A histidine just behind the N-terminal methionine marked one edge of this site on HypA, a hydrogenase maturation factor from Escherichia coli. Its designed partner was a helical minibinder of 88 residues. All structures and binding effects described here were computed, not measured.

Target sequence: MHEITLCQRALELIEQQAAKHGAKRVTGVWLKIGAFSCVETSSLAFCFDLVCRGSVAEGCKLHLEEQEAECWCETCQQYVTLLTQRVRRCPQCHGDMLQIVADDGLQIRRIEIDQE

Starting binder: NHPEEERELREAIRSFVRLLRRLIRLGAGTLSRREMRRLVKMMKKAIRDYEAFAEAMEDAGVDPDLIREYRELIRAFRRLVREFERAQ

Predicted complex (target, then binder):
Amino acid sequence: MHEITLCQRALELIEQQAAKHGAKRVTGVWLKIGAFSCVETSSLAFCFDLVCRGSVAEGCKLHLEEQEAECWCETCQQYVTLLTQRVRRCPQCHGDMLQIVADDGLQIRRIEIDQE
Amino acid sequence: NHPEEERELREAIRSFVRLLRRLIRLGAGTLSRREMRRLVKMMKKAIRDYEAFAEAMEDAGVDPDLIREYRELIRAFRRLVREFERAQ
């Protein structure tokens, strides 16, 4: 887990979307972050601001959403959803025999652009 | 026989080069001392993840030349951390 790498990957995706739409400036970004990235929002916002300097997204407003994690509980033999990234315990049995099933890491949900 | 992993590593290399360029520009002038200290701390934490990624790709049998290139980027990143520490 490291915020710098996520921010660079996010900026690359933002630049691709901006180029696709012919946008010269991005003013807002909505990001969804994988539940097991272990990212603190203030640290990510700090990194994002720094990484975006000099890019089409410089100074844009960042909106962060944390993604719920889907896991396989070995004890319960079923899929469970973790609601918090800080506690890796099955909500049914409170055990720690969990396998992470889905974690896309980083998704751009929406961007907001300026017209030329 | 590792096309997915090799594609992932090539993309990681390109992204890493861009990140290094951005960090060099940031270090050249715009950060406060507090911002620089926070950035250095985050960069140090990232190094462990970069090394683990290289090892995972090596274990997966990905092209050694690509792994060597990635490790050269990790070394450049470490040098930049030291430069940023001295600038404080």

The binder's first helix set S15 and R18 against target E12, while R22 reached target Q8, L11, E15 and V51. Its second helix placed M42 against a patch including target F46 and C47, and gathered A46, D49 and Y50 around target H2. This sequence was the first working design.

## Design 1: R33P, M42H, Y50K

Should R33P, M42H and Y50K be adopted, the prediction ran, the target would be held more tightly. All three lay in the second helix. H42 kept methionine's contacts with target S43, F46 and C47 but gave up target E3 and I4. K50 preserved tyrosine's hydrogen bond to target T5 without its packing against target H2. Position 33 made no lasting contact either way.

These contacts did not explain the gain, and no single edit could be credited. All three entered the working design.

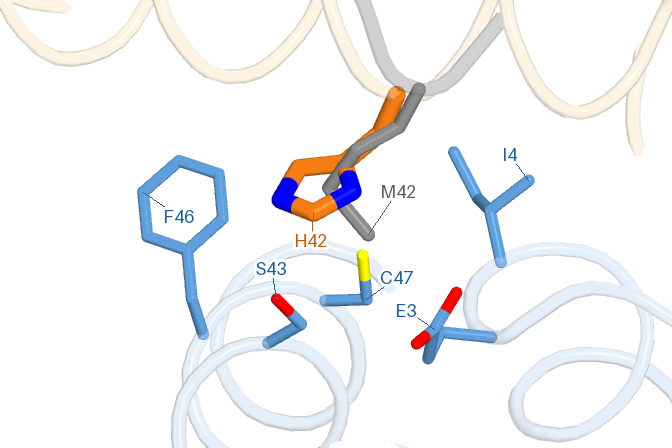
M42H, with the old side chain in gray, the new one in orange, and target E3, I4, S43, F46 and C47 in blue. In every panel, a dashed line is a polar contact in that particular model; some don't hold up in repeat predictions, and the text doesn't count them.

## Design 2: S15W, L26K, R38Y

The sequence containing S15W, L26K and R38Y was predicted to bind far more loosely. S15 had hydrogen-bonded to target E12, L26 had rested on target L50 and R53, and R38 had lain against target F46. The edited binder could not be placed reliably. Tryptophan may have been too bulky, or lysine unwelcome beside the target's arginine. The edits were dropped.

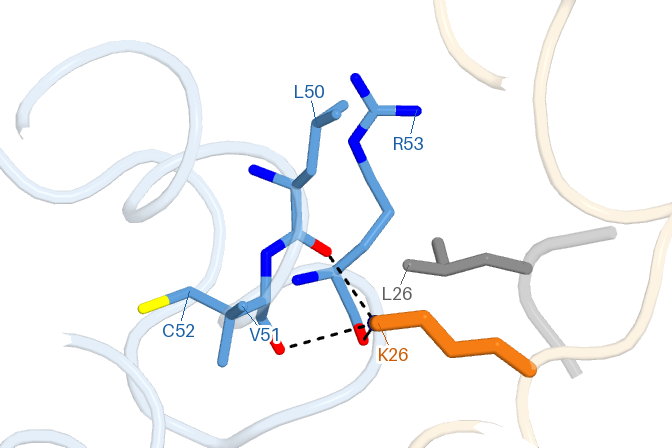
L26K beside target L50, V51, C52 and R53.

## Design 3: D65N

Under D65N, the computed affinity hardly moved. The edit removed a charge from the third helix, where neither side chain engaged the target. New contacts elsewhere, including a salt bridge from K45 to target E3, brought no evident benefit, and D65 stayed.

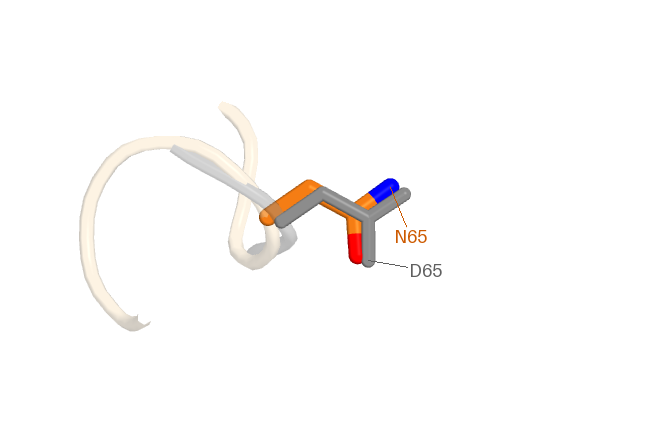
D65N, with no target residue near enough to draw.

## Design 4: K45M, K50R, I67V

Were K45M, K50R and I67V adopted, the target was expected to be held more weakly. M45 leaned on target H2 as lysine had, R50 hydrogen-bonded to target Q8 as well as T5, and position 67 in the third helix remained out of contact.

Meanwhile, R22 lost its packing against target V51, and L26 came away from target L50 and R53. Those losses may have outweighed the new hydrogen bonds. The working design stood.

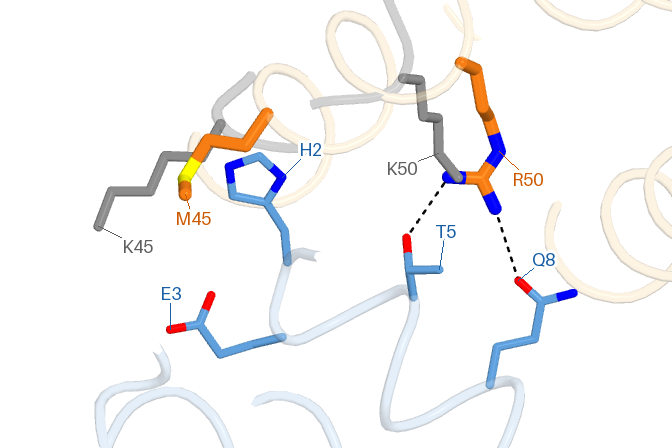
K50R and K45M with target H2, E3, T5 and Q8.

## Design 5: L19Q, L39E, A46L

The sequence carrying L19Q, L39E and A46L bound far more loosely in the prediction. L19 had touched target Q8, L39 had met target L50, and A46 had just grazed target H2, I4 and T5. No dependable arrangement emerged afterward. Making two interface leucines polar could have removed useful packing, and enlarging the alanine could have crowded the target's N-terminus. None was kept.

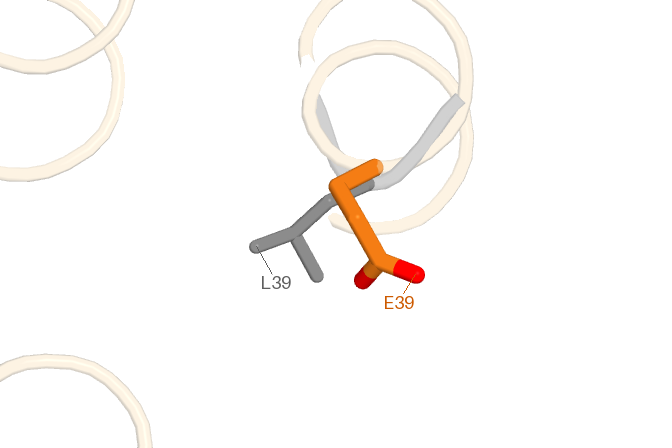
L39E, with the old binder overlaid on the new pose and no target residue close enough to show.

## Design 6: K45M

Under K45M alone, the predicted affinity moved slightly upward. Both side chains lay against target H2, and H42, a helical turn away, now packed against it too. Uncharged, flexible methionine may have suited the target's ring a little better. The result also suggested that the loss in design 4 came from the other edits or from the combination. M45 joined the working design.

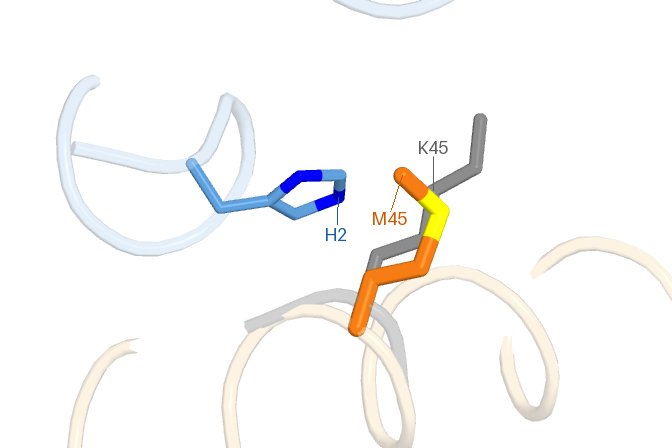
K45M next to target H2.

## Design 7: K50T

With K50T adopted, the target would be held about equally tightly, by the computation. The shorter threonine lost the hydrogen bond to target T5, and H42 lost its hydrogen bonds to target H2. Perhaps in compensation, F16 settled against target T5 and R18 formed a salt bridge with target E12. K50 was retained, though its bond appeared dispensable.

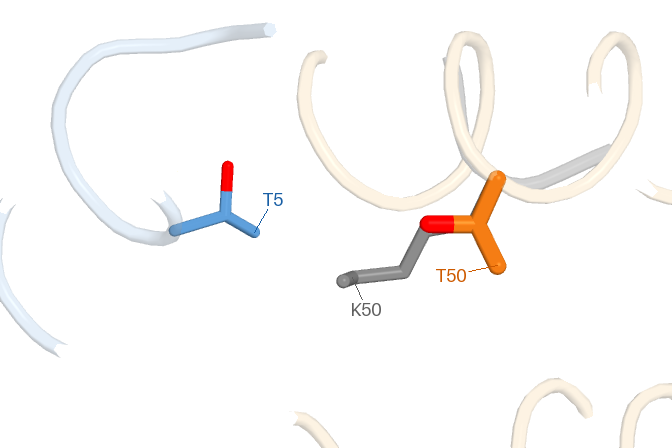
K50T near target T5.

## Design 8: K41Y, Y70F, E83R

The sequence containing K41Y, Y70F and E83R was modelled as binding with much the same tightness. Position 41 in the second helix and positions 70 and 83 in the third had no persistent target contact before or after, which plausibly explained the indifference. The edits were set aside.

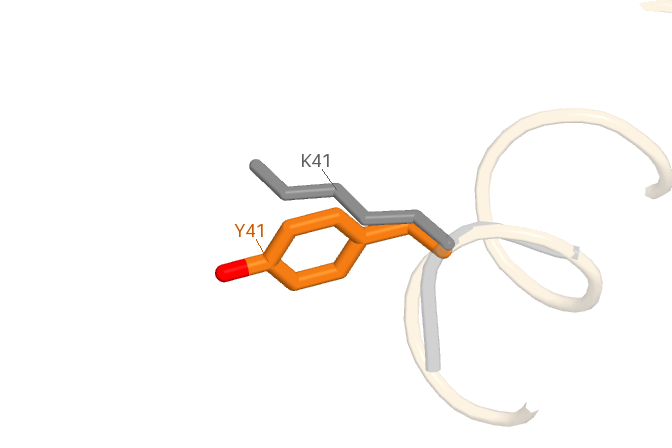
K41Y, with no target residue within drawing distance.

## Design 9: H42L

Under H42L, the modelled affinity moved downward. Histidine had hydrogen-bonded to target H2 while touching target H2, S43, F46 and C47. Leucine kept target S43 and F46 and added I4, but let go of target H2 and C47. M45 also lost contact with target H2.

A flat, polar ring seemed better than a branched hydrocarbon at joining the target's N-terminus to the neighbouring helix. Hydrogen bonding alone was an unlikely explanation, since design 7 had lost those bonds without penalty. H42 stayed.

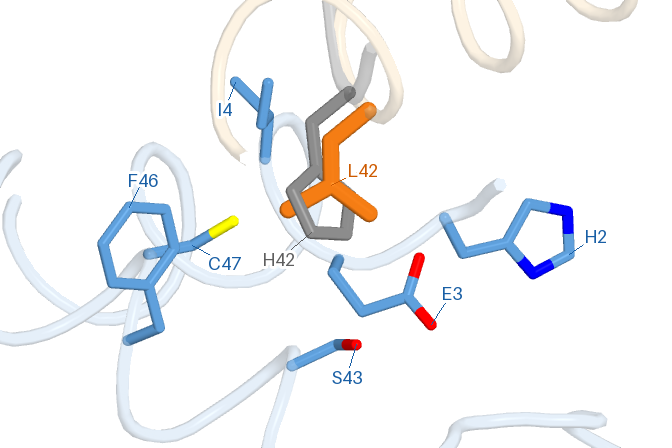
H42L among target H2, E3, I4, S43, F46 and C47.

## Design 10: D49H

Should D49H be adopted, the calculation indicated, the target would be held more weakly. Aspartate had hydrogen-bonded to the backbone of target H2. Histidine bonded to target H2 and the backbone of target M1, and packed against both.

However, H42 lost its hydrogen bonds to target H2, and binder E11 came near the like-charged target E12. The richer local contacts may have come at a cost to the surrounding fit. D49 remained.

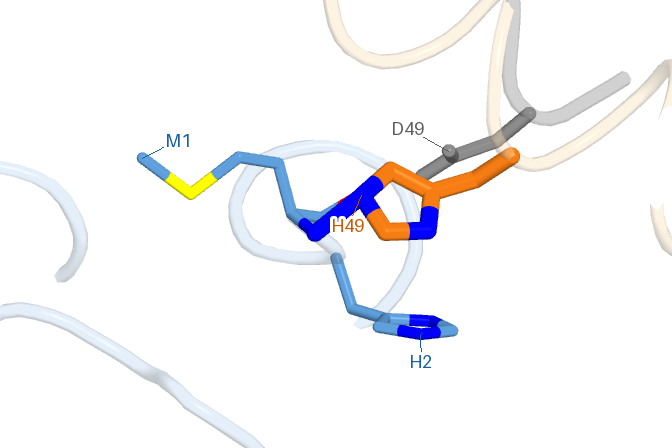
D49H beside target M1 and H2.

## Design 11: T30S, M45K, D49E

The sequence with T30S, M45K and D49E was predicted to bind about as tightly as the working design. In the loop, S30 brushed target R53, where threonine had made no regular contact. K45 kept the packing against target H2, adding a hydrogen bond to it and a salt bridge to target E3. E49 bonded to the backbone of target M1 instead of H2.

H42 disengaged from target H2, so gains and losses may have cancelled. The edits were not carried forward.

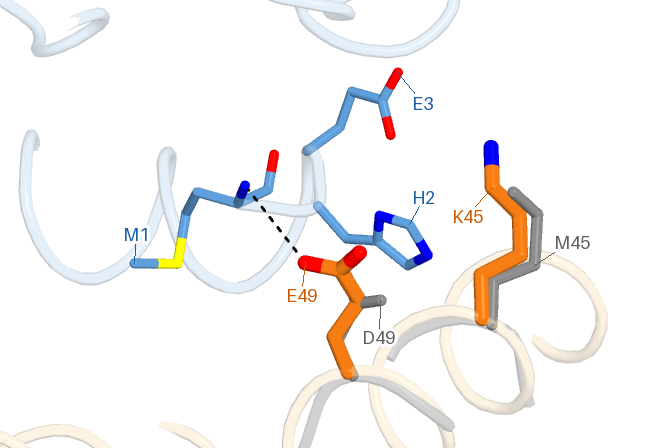
D49E and M45K with target M1, H2 and E3.

## Design 12: A12Q, L23Y, T30E

Under A12Q, L23Y and T30E, the predicted affinity fell sharply. In the first helix, Q12 newly skimmed target Q8 and R9, and Y23 met target I4 as leucine had. Loop position 30 stayed out of contact.

Elsewhere, R18 and R22 lost packing against target E12 and L11, respectively, while E8 gained a salt bridge to target R9. The larger tyrosine might have shifted the helix, but the contacts did not account for so large a drop. The edits were discarded.

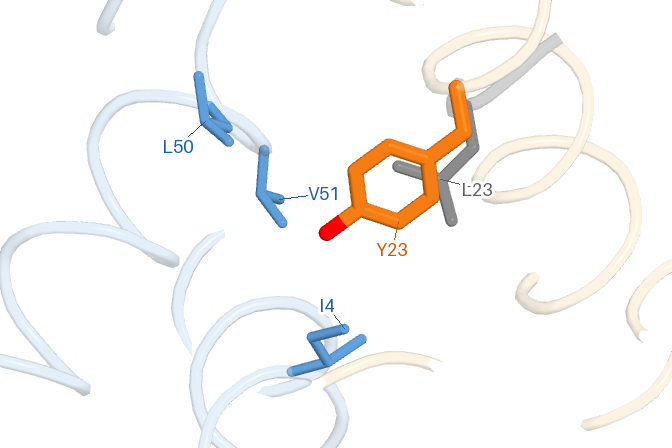
L23Y with target I4, L50 and V51.

## Design 13: F16D, V17R, G29A

Were F16D, V17R and G29A adopted, the target was predicted to be held more tightly. None of the old residues had a stable target contact, and of the new ones only D16 grazed target T5. S15 gained a hydrogen bond and packing with target R9, while R18, L23 and E35 lost some packing.

Charges at first-helix positions 16 and 17, or a stiffer loop at 29, may have helped indirectly, but the cause was unresolved. All three joined the working design.

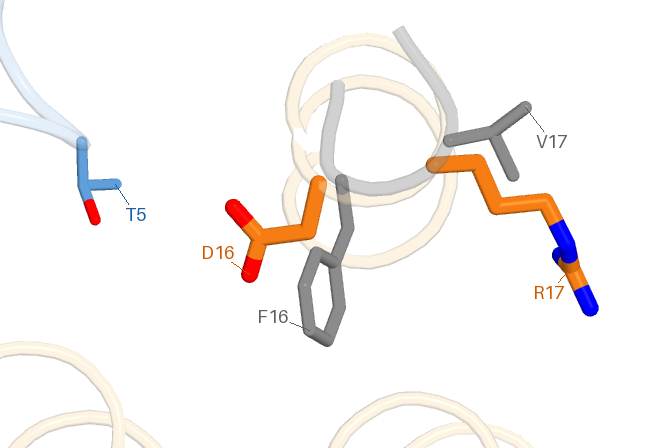
F16D and V17R with target T5.

## Design 14: S15R, L19I, R38V

The sequence containing S15R, L19I and R38V was computed to bind far more loosely. S15 had bonded to target R9 and E12, L19 had touched target Q8, and R38 had covered target F46. The new binder found no convincing placement. Arginine at 15 may have crowded or repelled target R9, and the beta-branched isoleucine and valine may have fitted their helices less well. The working design was unchanged.

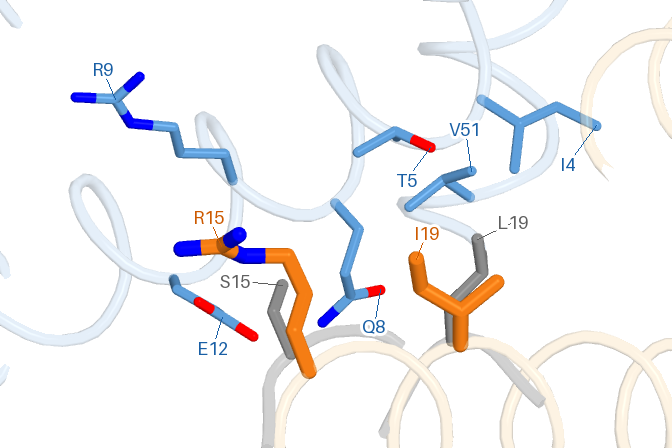
L19I and S15R with target I4, T5, Q8, R9, E12 and V51.

## Design 15: D49H

Under D49H, now made in the updated working design, the expected affinity stayed about level. Histidine kept aspartate's hydrogen bond to the backbone of target H2 and packed against that residue, while H42 ceased to. Unlike in design 10, H42 kept its hydrogen bonds. The effect of this edit apparently depended on the surrounding sequence. D49 was kept.

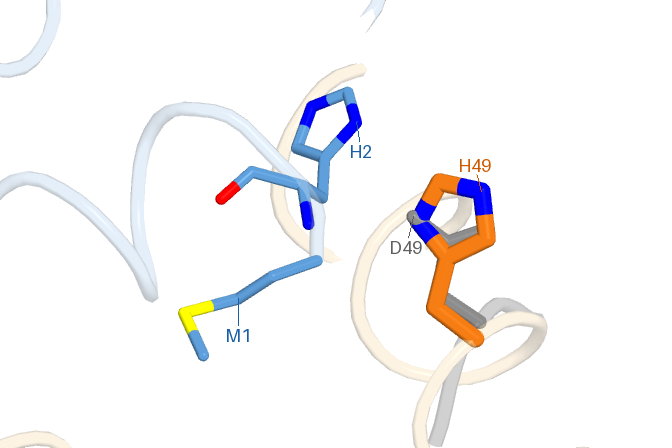
D49H with target M1 and H2.

## What the predictions favored

Design 13 was the best overall. It carried R33P, M42H, Y50K, K45M, F16D, V17R and G29A, and was predicted to bind far better than the start, with a confidently modelled interface.

Final binder: NHPEEERELREAIRSDRRLLRRLIRLGAATLSPREMRRLVKHMKMAIRDKEAFAEAMEDAGVDPDLIREYRELIRAFRRLVREFERAQ

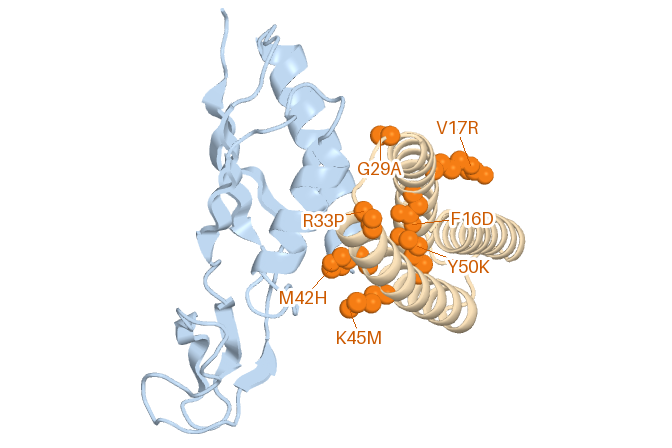
The whole final complex, with the target in pale blue, the binder in pale orange and side chains that differ from the start as orange spheres.

Around target H2, the predictions favored histidine over leucine at binder position 42, where the ring also reached target S43, F46 and C47, and slightly preferred methionine to lysine at 45. Small A46 and hydrogen-bonding D49 completed that group. Histidine at 49 offered no gain, while position 50 tolerated threonine.

Along the first helix, the favored design used a small polar S15 against target R9 and E12, and arginines at 14 and 22 to pair with target E12 and E15. Leucines at 19, 26 and 39 covered target Q8 and L50, long R38 lay against target F46, and E35 paired with target R53. None of these was edited alone, so their individual importance remained an inference.

The combinations to avoid were those that enlarged S15 while replacing R38 and an interface leucine, made L19 and L39 polar while enlarging A46, or joined L23Y with A12Q and T30E. The predictions favored preserving that fit over simply adding contacts.